Scientist: The starting design is a nanobody against a cell division protein from Synergistales, possibly just one domain of it.

Target: MKNPGSDHRAIVLGEQIFVDLWALLGFEGVVCEDPSSVGEILKTLLDGSVSLVVVEEGWFEKVPEFVRNRLSKMQKPVWVAFPGLKSSLG

Starting nanobody: QVQLQESGGGLVQAGGSLRLSCAASGNIFRGFDLGWYRQAPGKEREFVASISDGGSTNYADSVKGRFTISRDNAKNTVYLQMNSLKPEDTAVYYCAVILDPREIYDDDNLYWGQGTQVTVSS

Folding the sequences together gives this model.
């Protein structure tokens, strides 16, 4: 059982550049360059300590569909997709 | 678009052995826990065994000591070695990807294979 404060972590997940951008705003990040490899880091996000995961929209669309569908329904952590740097410039 | 393909089922006499295999695509195999579930006619699906990406295993009490789950990450394949089979082991056996190992019975947390029939005669 984690401390109550550890149950509220917010994590930014994605390519290094996306993680670095959000790190400038003080957010903790986890780098996963290849969305098809998300299974390799997923358990570290599901231990009960994380309440929010922020992902780049384009990266998240490339996560395998059945994984993405499950993550989108999840209540802890809640998954939110934001436009990335490339989408914002294009 | 089959991403999990079970094989190795069949008819076997009580006391015999079978080895089930489940081949998966790499994008639903690497990093995930994999499991075997079974469903007999008219009964609810039940957990049989699981194996983590690091090789840690878990077994239902009803199969412990008789069944062994293993995985070959290079081949994206999980196996179920079933020994000392009993007629009550008769069921359709399903391979599954387990997205959240905390919720092994939540259908939204499992990605199912097509199933393979195992029939154990007395």
């Amino acid at each position: 059982m984690k401390n109550p404060g550890s149950d509220h972590r917010a994590i930014v997940l994605g390519e290094q550049i996306f993680v670095d951008l959000w790190a400038l705003l003080g957010f903790e990040g986890v780098v996963c360059e290849d969305p098809s490899s998300v299974g390799e880091i997923l358990k570290t996000l599901l231990d009960g300590s994380v309440s929010l995961v922020v992902v780049e929209e384009g990266w998240f669309e490339k996560v395998p569909e059945f994984v993405r569908n499950r993550l989108s329904k999840m209540q802890k952590p809640v998954w939110v997709a934001f436009p990335g740097l490339k989408s914002s410039l294009g | 678009q089959v991403q999990l393909q079970e094989s190795g089922g069949g008819l076997v006499q009580a006391g015999g052995s079978l080895r089930l295999s489940c081949a998966a695509s790499g994008n639903i195999f690497r990093g995930f826990d994999l499991g075997w579930y079974r469903q007999a006619p008219g009964k609810e699906r039940e957990f049989v065994a699981s194996i983590s990406d690091g090789g840690s295993t878990n077994y239902a009490d009803s199969v412990k000591g008789r069944f062994t789950i293993s995985r070959d990450n290079a081949k994206n394949t999980v196996y179920l070695q079933m020994n000392s089979l009993k007629p009550e082991d008769t069921a359709v056996y399903y391979c599954a990807v387990i997205l959240d190992p905390r919720e092994i019975y939540d259908d939204d947390n499992l990605y199912w294979g097509q199933g393979t029939q195992v029939t154990v005669s007395s």

Numbering runs sequentially along each chain. How does the nanobody sit?

Colleague: The structures and binding effects here are all computed, not measured. Its CDRs cover a helical patch. The binder's Ile28, Val97, Leu99 and Tyr111 gather around the target's Phe66, while its Arg102 rests on the target's Leu46. Salt bridges join binder Arg30 to target Glu40, binder Asp33 and Asp53 to target Lys43, binder Asp106 to target Arg70, and binder Asp108 to target Lys73.

Scientist: Should the binder swaps Leu99 to Trp and Glu103 to Trp go into affinity maturation?

Colleague: No; they seem to undermine predicted binding. In CDR3, Trp99 keeps leucine's contacts with the target's Phe66, Val67 and Arg70 and adds Leu42, while position 103 makes no lasting contact either way. The binder's Asp100 leaves the target's Leu46. Bulk may disturb the loop, but neither swap is isolated.

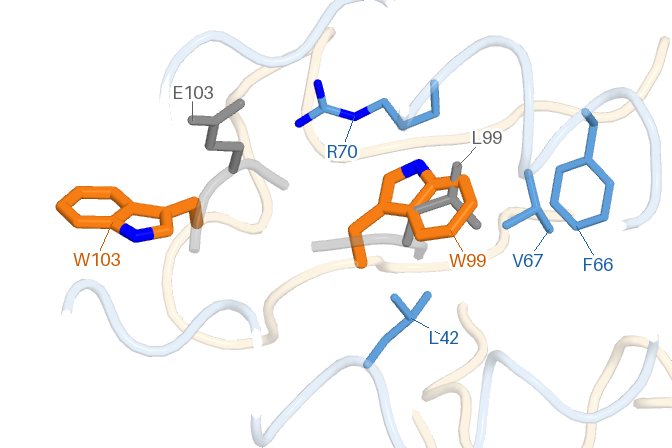
Leu99 to Trp and Glu103 to Trp with target Leu42, Phe66, Val67 and Arg70, old side chains in gray, new in orange and target residues in blue. Each close-up shows one of several predicted models, with close polar atoms joined by dashes; the text goes by what most predictions agree on, which may be fewer bonds.

Scientist: Evaluate Asn27 to Ser with Gly31 to His, both in CDR1.

Colleague: There is no discernible effect on predicted affinity. Ser27 gives up asparagine's contact with the target's Pro64, while His31 settles against the target's Gly39 and Glu40, which glycine only grazes. These may offset each other.

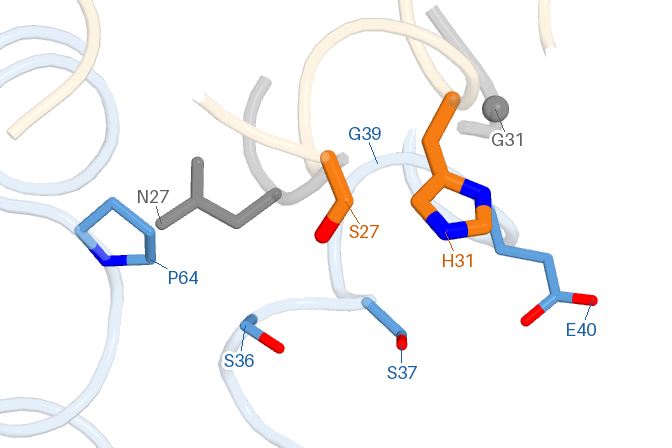
Gly31 to His and Asn27 to Ser with target Ser36, Ser37, Gly39, Glu40 and Pro64.

Scientist: Would you expect Val97 to Phe to loosen the hold?

Colleague: No, the modelled hold is about the same. Both side chains meet the target's Phe66 from CDR3, so the larger ring apparently adds little. The starting design remains the current lead.

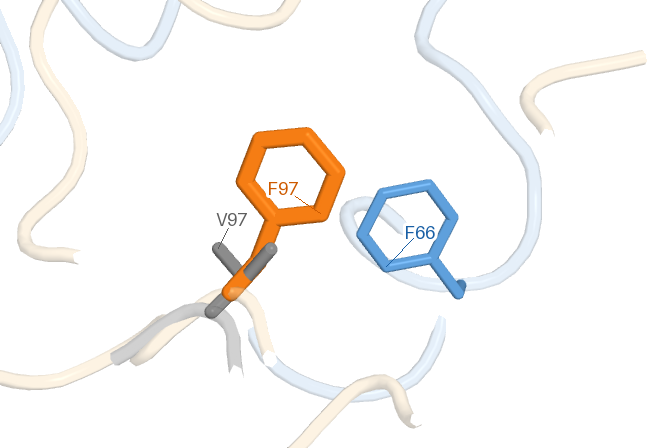
Val97 to Phe with target Phe66.

Scientist: Would Arg30 to Asn with Leu110 to Ala compromise the hold?

Colleague: Unlikely; it is predicted to tighten, making this variant the current lead. In CDR1, arginine's salt bridge to the target's Glu40 becomes a hydrogen bond and close packing from the shorter asparagine. Position 110 in CDR3 has no stable contact before or after. The binder's Asp100 shifts from target Leu46 to Met74, and its Arg102 now hydrogen-bonds to the backbone of target Lys76. The credit belongs to the pair.

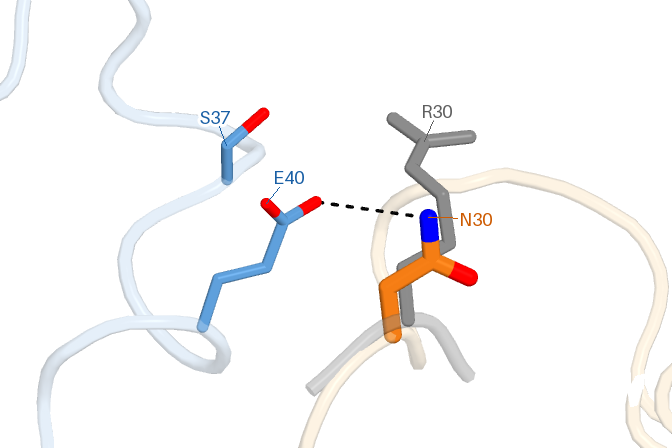
Arg30 to Asn with target Ser37 and Glu40.

Scientist: Help me understand how Arg102 to Asp with Asp106 to Asn affects recognition.

Colleague: Predicted recognition suffers badly, and the variant has no reliable placement. In the current lead, Arg102 holds the target's Leu46 and Lys76 backbone, while Asp106 pairs with the target's Arg70. Shortening the first and neutralising the second could remove both CDR3 anchors.

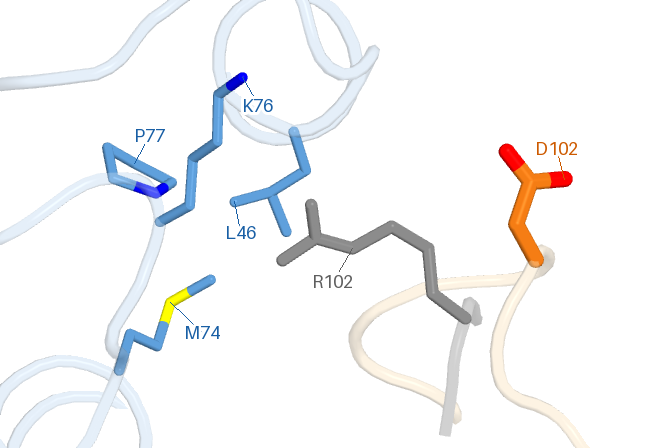
Arg102 to Asp with target Leu46, Met74, Lys76 and Pro77.

Scientist: Is Tyr105 to Asp expected to increase affinity?

Colleague: No; a decrease is expected. Neither residue at this CDR3 position engages the target consistently, so the contacts don't explain it.

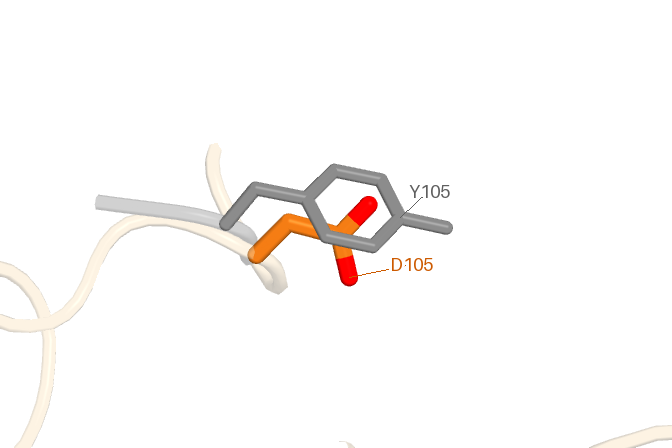
Tyr105 to Asp, with no target residue near enough to draw.

Scientist: Should Asp100 to Tyr go forward?

Colleague: No; it seems to undermine predicted binding severely. Tyrosine keeps aspartate's contact with the target's Met74 and adds Leu46, but the binder's Arg102 loses both Leu46 and the Lys76 backbone. The ring may displace its CDR3 neighbour.

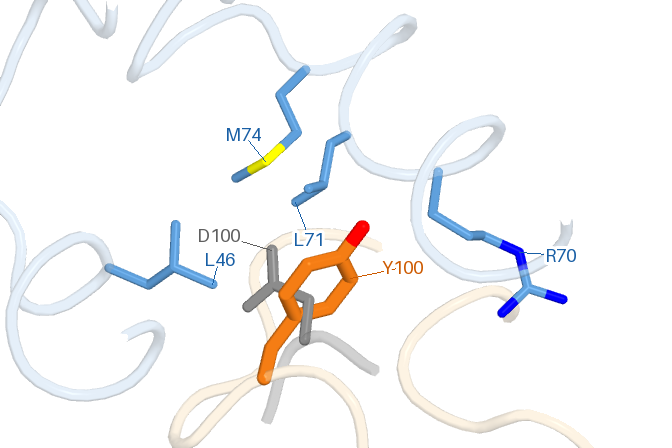
Asp100 to Tyr with target Leu46, Arg70, Leu71 and Met74.

Scientist: What does Asp107 to Leu do to affinity?

Colleague: Predicted affinity increases, so this swap joins the current lead. Neither residue makes sustained target contact. Nearby, the binder's Pro101 gains contact with target Lys43, while its Asp108 loses the salt bridge to target Lys73. An indirect effect on CDR3's shape is plausible, but the contacts don't settle it.

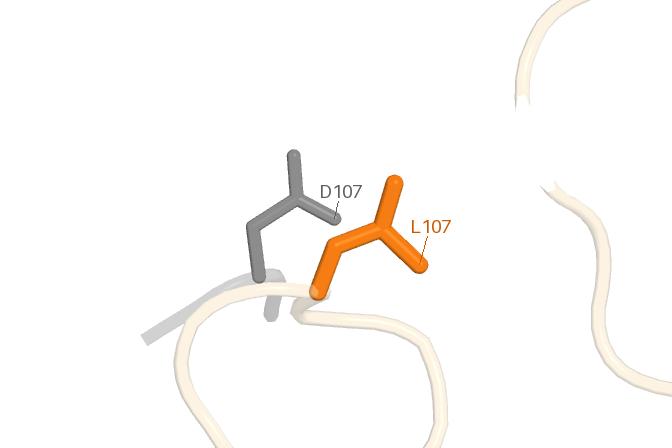
Asp107 to Leu, with no target residue within drawing range.

Scientist: Would you expect Arg102 to Asp with Asn109 to Asp to loosen the hold?

Colleague: Yes, the modelled hold loosens greatly, and no dependable arrangement emerges. Besides Arg102's anchor, this alters CDR3's Asn109, which lies against the target's Arg70 and hydrogen-bonds to it in the current lead. Aspartate could suit that arginine, but any benefit is hidden in this pair.

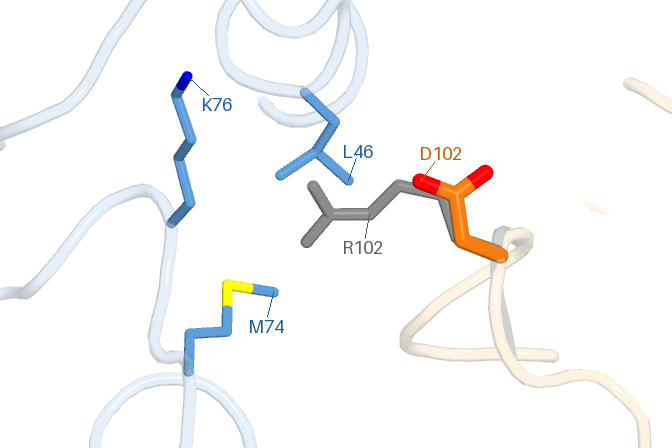
Arg102 to Asp with target Leu46, Met74 and Lys76, the variant overlaid on the earlier design's pose.

Scientist: Would Glu103 to Leu compromise the hold?

Colleague: Yes, the prediction is a weaker hold. Both residues only skim the target's Arg70, but the binder's Asn109 stops nestling against it, and the binder's Phe29 leaves target Phe66. Glutamate may suit that positive neighbourhood better than a hydrophobe.

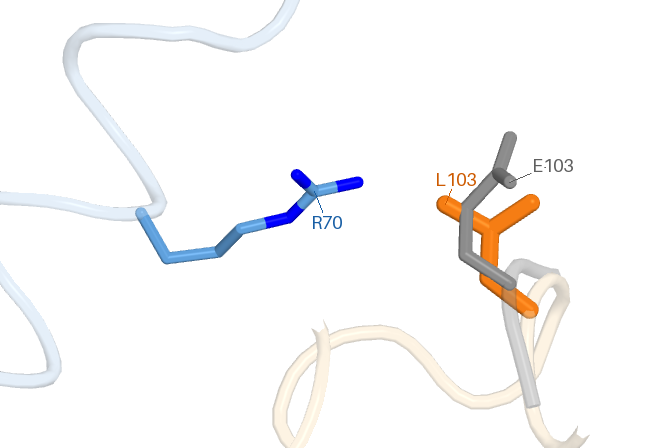
Glu103 to Leu with target Arg70.

Scientist: How do Asn30 to Arg and Arg102 to Tyr affect recognition?

Colleague: Predicted recognition suffers sharply. Arg30 restores the salt bridge to the target's Glu40 but loses asparagine's hydrogen bonding, including a backbone-to-backbone link. Tyr102 touches the target's Leu46 and Asp47 but drops the bond to Lys76. The binder's Asp106 also parts from target Arg70. Either swap could be responsible.

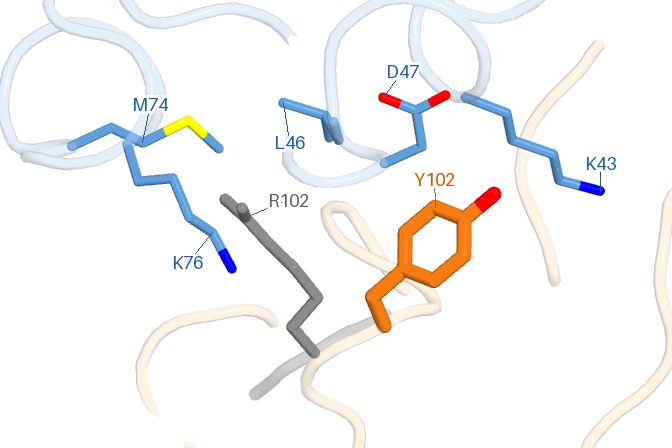
Arg102 to Tyr with target Lys43, Leu46, Asp47, Met74 and Lys76.

Scientist: Is Phe29 to Lys with Tyr111 to Val expected to increase affinity?

Colleague: No; a decrease is expected. In CDR1, Lys29 trades contact with the target's Phe66 for a salt bridge to its Asp34 and contact with its Ser37. Val111 in CDR3 still reaches Phe66, but the binder's Ile28 leaves target Ser36 and Pro64. An exposed charge pair may not repay the lost aromatic packing.

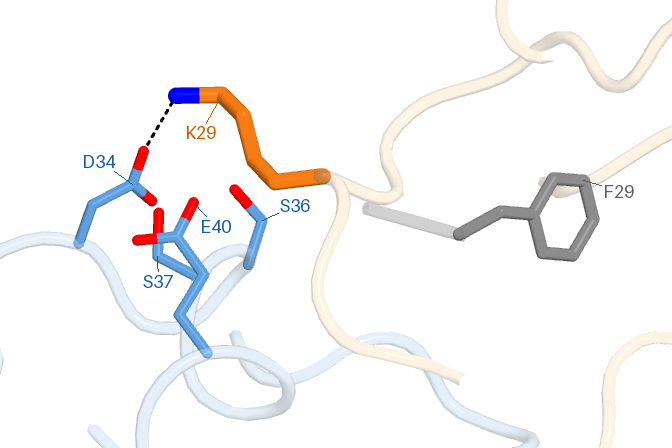
Phe29 to Lys with target Asp34, Ser36, Ser37 and Glu40, the old binder overlaid on the new pose.

Scientist: Should Arg102 to Leu go into affinity maturation?

Colleague: No; predicted binding falls steeply, with no trustworthy pose. This swap isolates position 102. Leucine is hydrophobic enough for the target's Leu46, but its side chain cannot hydrogen-bond to the Lys76 backbone. Arginine's long stem and charged tip probably both matter, which fits the aspartate and tyrosine variants too.

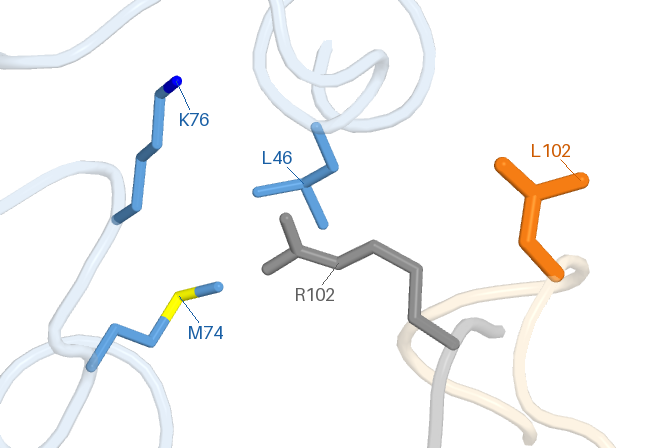
Arg102 to Leu with target Leu46, Met74 and Lys76.

Scientist: Evaluate Asn27 to Leu with Tyr111 to Phe.

Colleague: Predicted affinity decreases greatly. Asn27 brushes the target's Asp34, Ser36 and Ser37, whereas Leu27 lies against its Pro64 and Phe66. Phe111 keeps tyrosine's contact with Phe66, but the binder's Ile28 loses Pro64 and its Phe29 loses Phe66. Leucine may pull CDR1 out of position, though the missing hydroxyl at 111 could also matter.

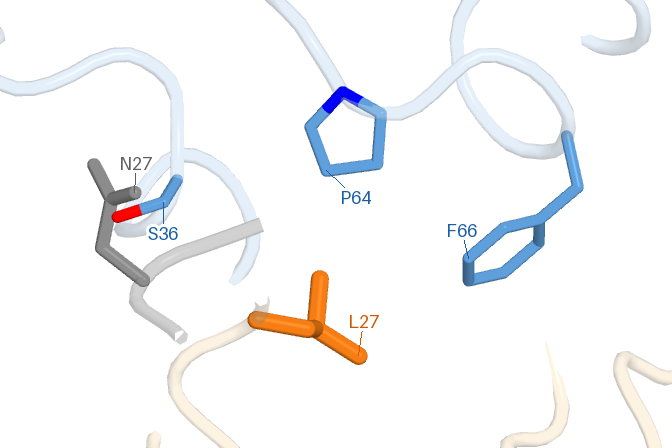
Asn27 to Leu with target Ser36, Pro64 and Phe66, the old binder superposed on the new pose.

Scientist: Would you expect Leu99 to Lys to loosen the hold?

Colleague: Yes, drastically in the prediction, which leaves the binder's position uncertain. Leu99 sits against the target's Phe66 and Arg70. Lysine would presumably bury a charge beside the ring and repel the arginine.

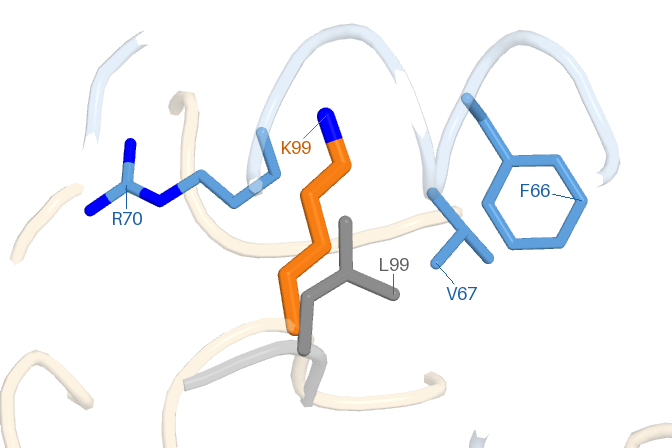
Leu99 to Lys with target Phe66, Val67 and Arg70, the variant superposed on the earlier design's pose.

Scientist: Would Gly31 to Val compromise the hold?

Colleague: Yes, a large loss is predicted. Valine presses on the target's Gly39 and Glu40, which glycine hardly reaches. The binder's Asn30 loses its packing against Glu40, and its Asn109 loses the hydrogen bond to target Arg70. Since histidine is tolerated in an earlier paired variant, valine's branching near the backbone may matter more than size.

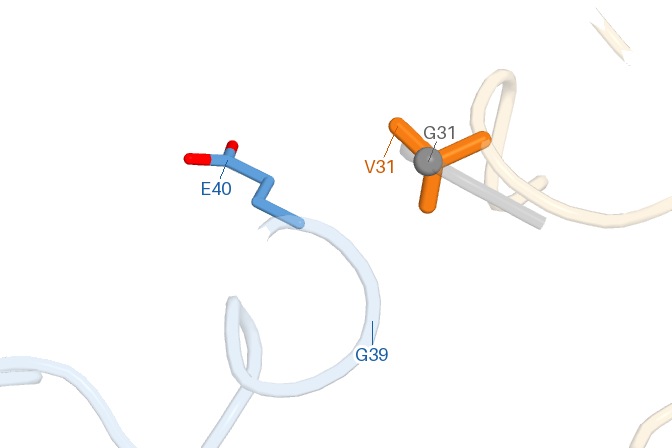
Gly31 to Val with target Gly39 and Glu40.

Scientist: Which design is best overall?

Colleague: The one carrying Arg30 to Asn, Leu110 to Ala and Asp107 to Leu. It is predicted to bind far better than the start, with moderate confidence in its interface.

Final nanobody: QVQLQESGGGLVQAGGSLRLSCAASGNIFNGFDLGWYRQAPGKEREFVASISDGGSTNYADSVKGRFTISRDNAKNTVYLQMNSLKPEDTAVYYCAVILDPREIYDLDNAYWGQGTQVTVSS

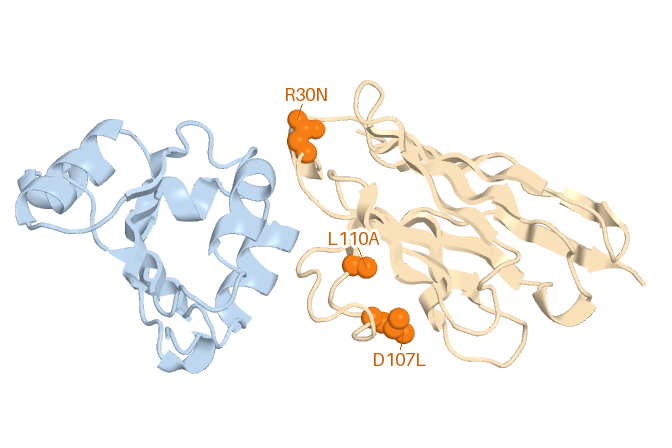
The final complex, with the target pale blue, the binder pale orange and side chains that differ from the start as orange spheres.

Scientist: So what does this target want from a binder?

Colleague: The predictions favor hydrophobic cover for the target's Phe66 from binder Ile28, Phe29, Leu99 and Tyr111, with binder Phe32 against target Leu42 and Val67. Around that core, they favor binder Asp33 and Asp53 facing target Lys43, binder Asp106 and Asn109 facing target Arg70, and binder Asn30 hydrogen-bonding to target Glu40. Binder Arg102 is worth keeping for its reach across target Leu46 to the Lys76 backbone.

Away from direct contact, they favor the binder's Glu103, Tyr105 and Leu107. They disfavor lysine at binder position 99, a bulky ring at 100, valine at 31 and every replacement tried at 102. A new contact is a poor guide when it costs neighbouring residues theirs.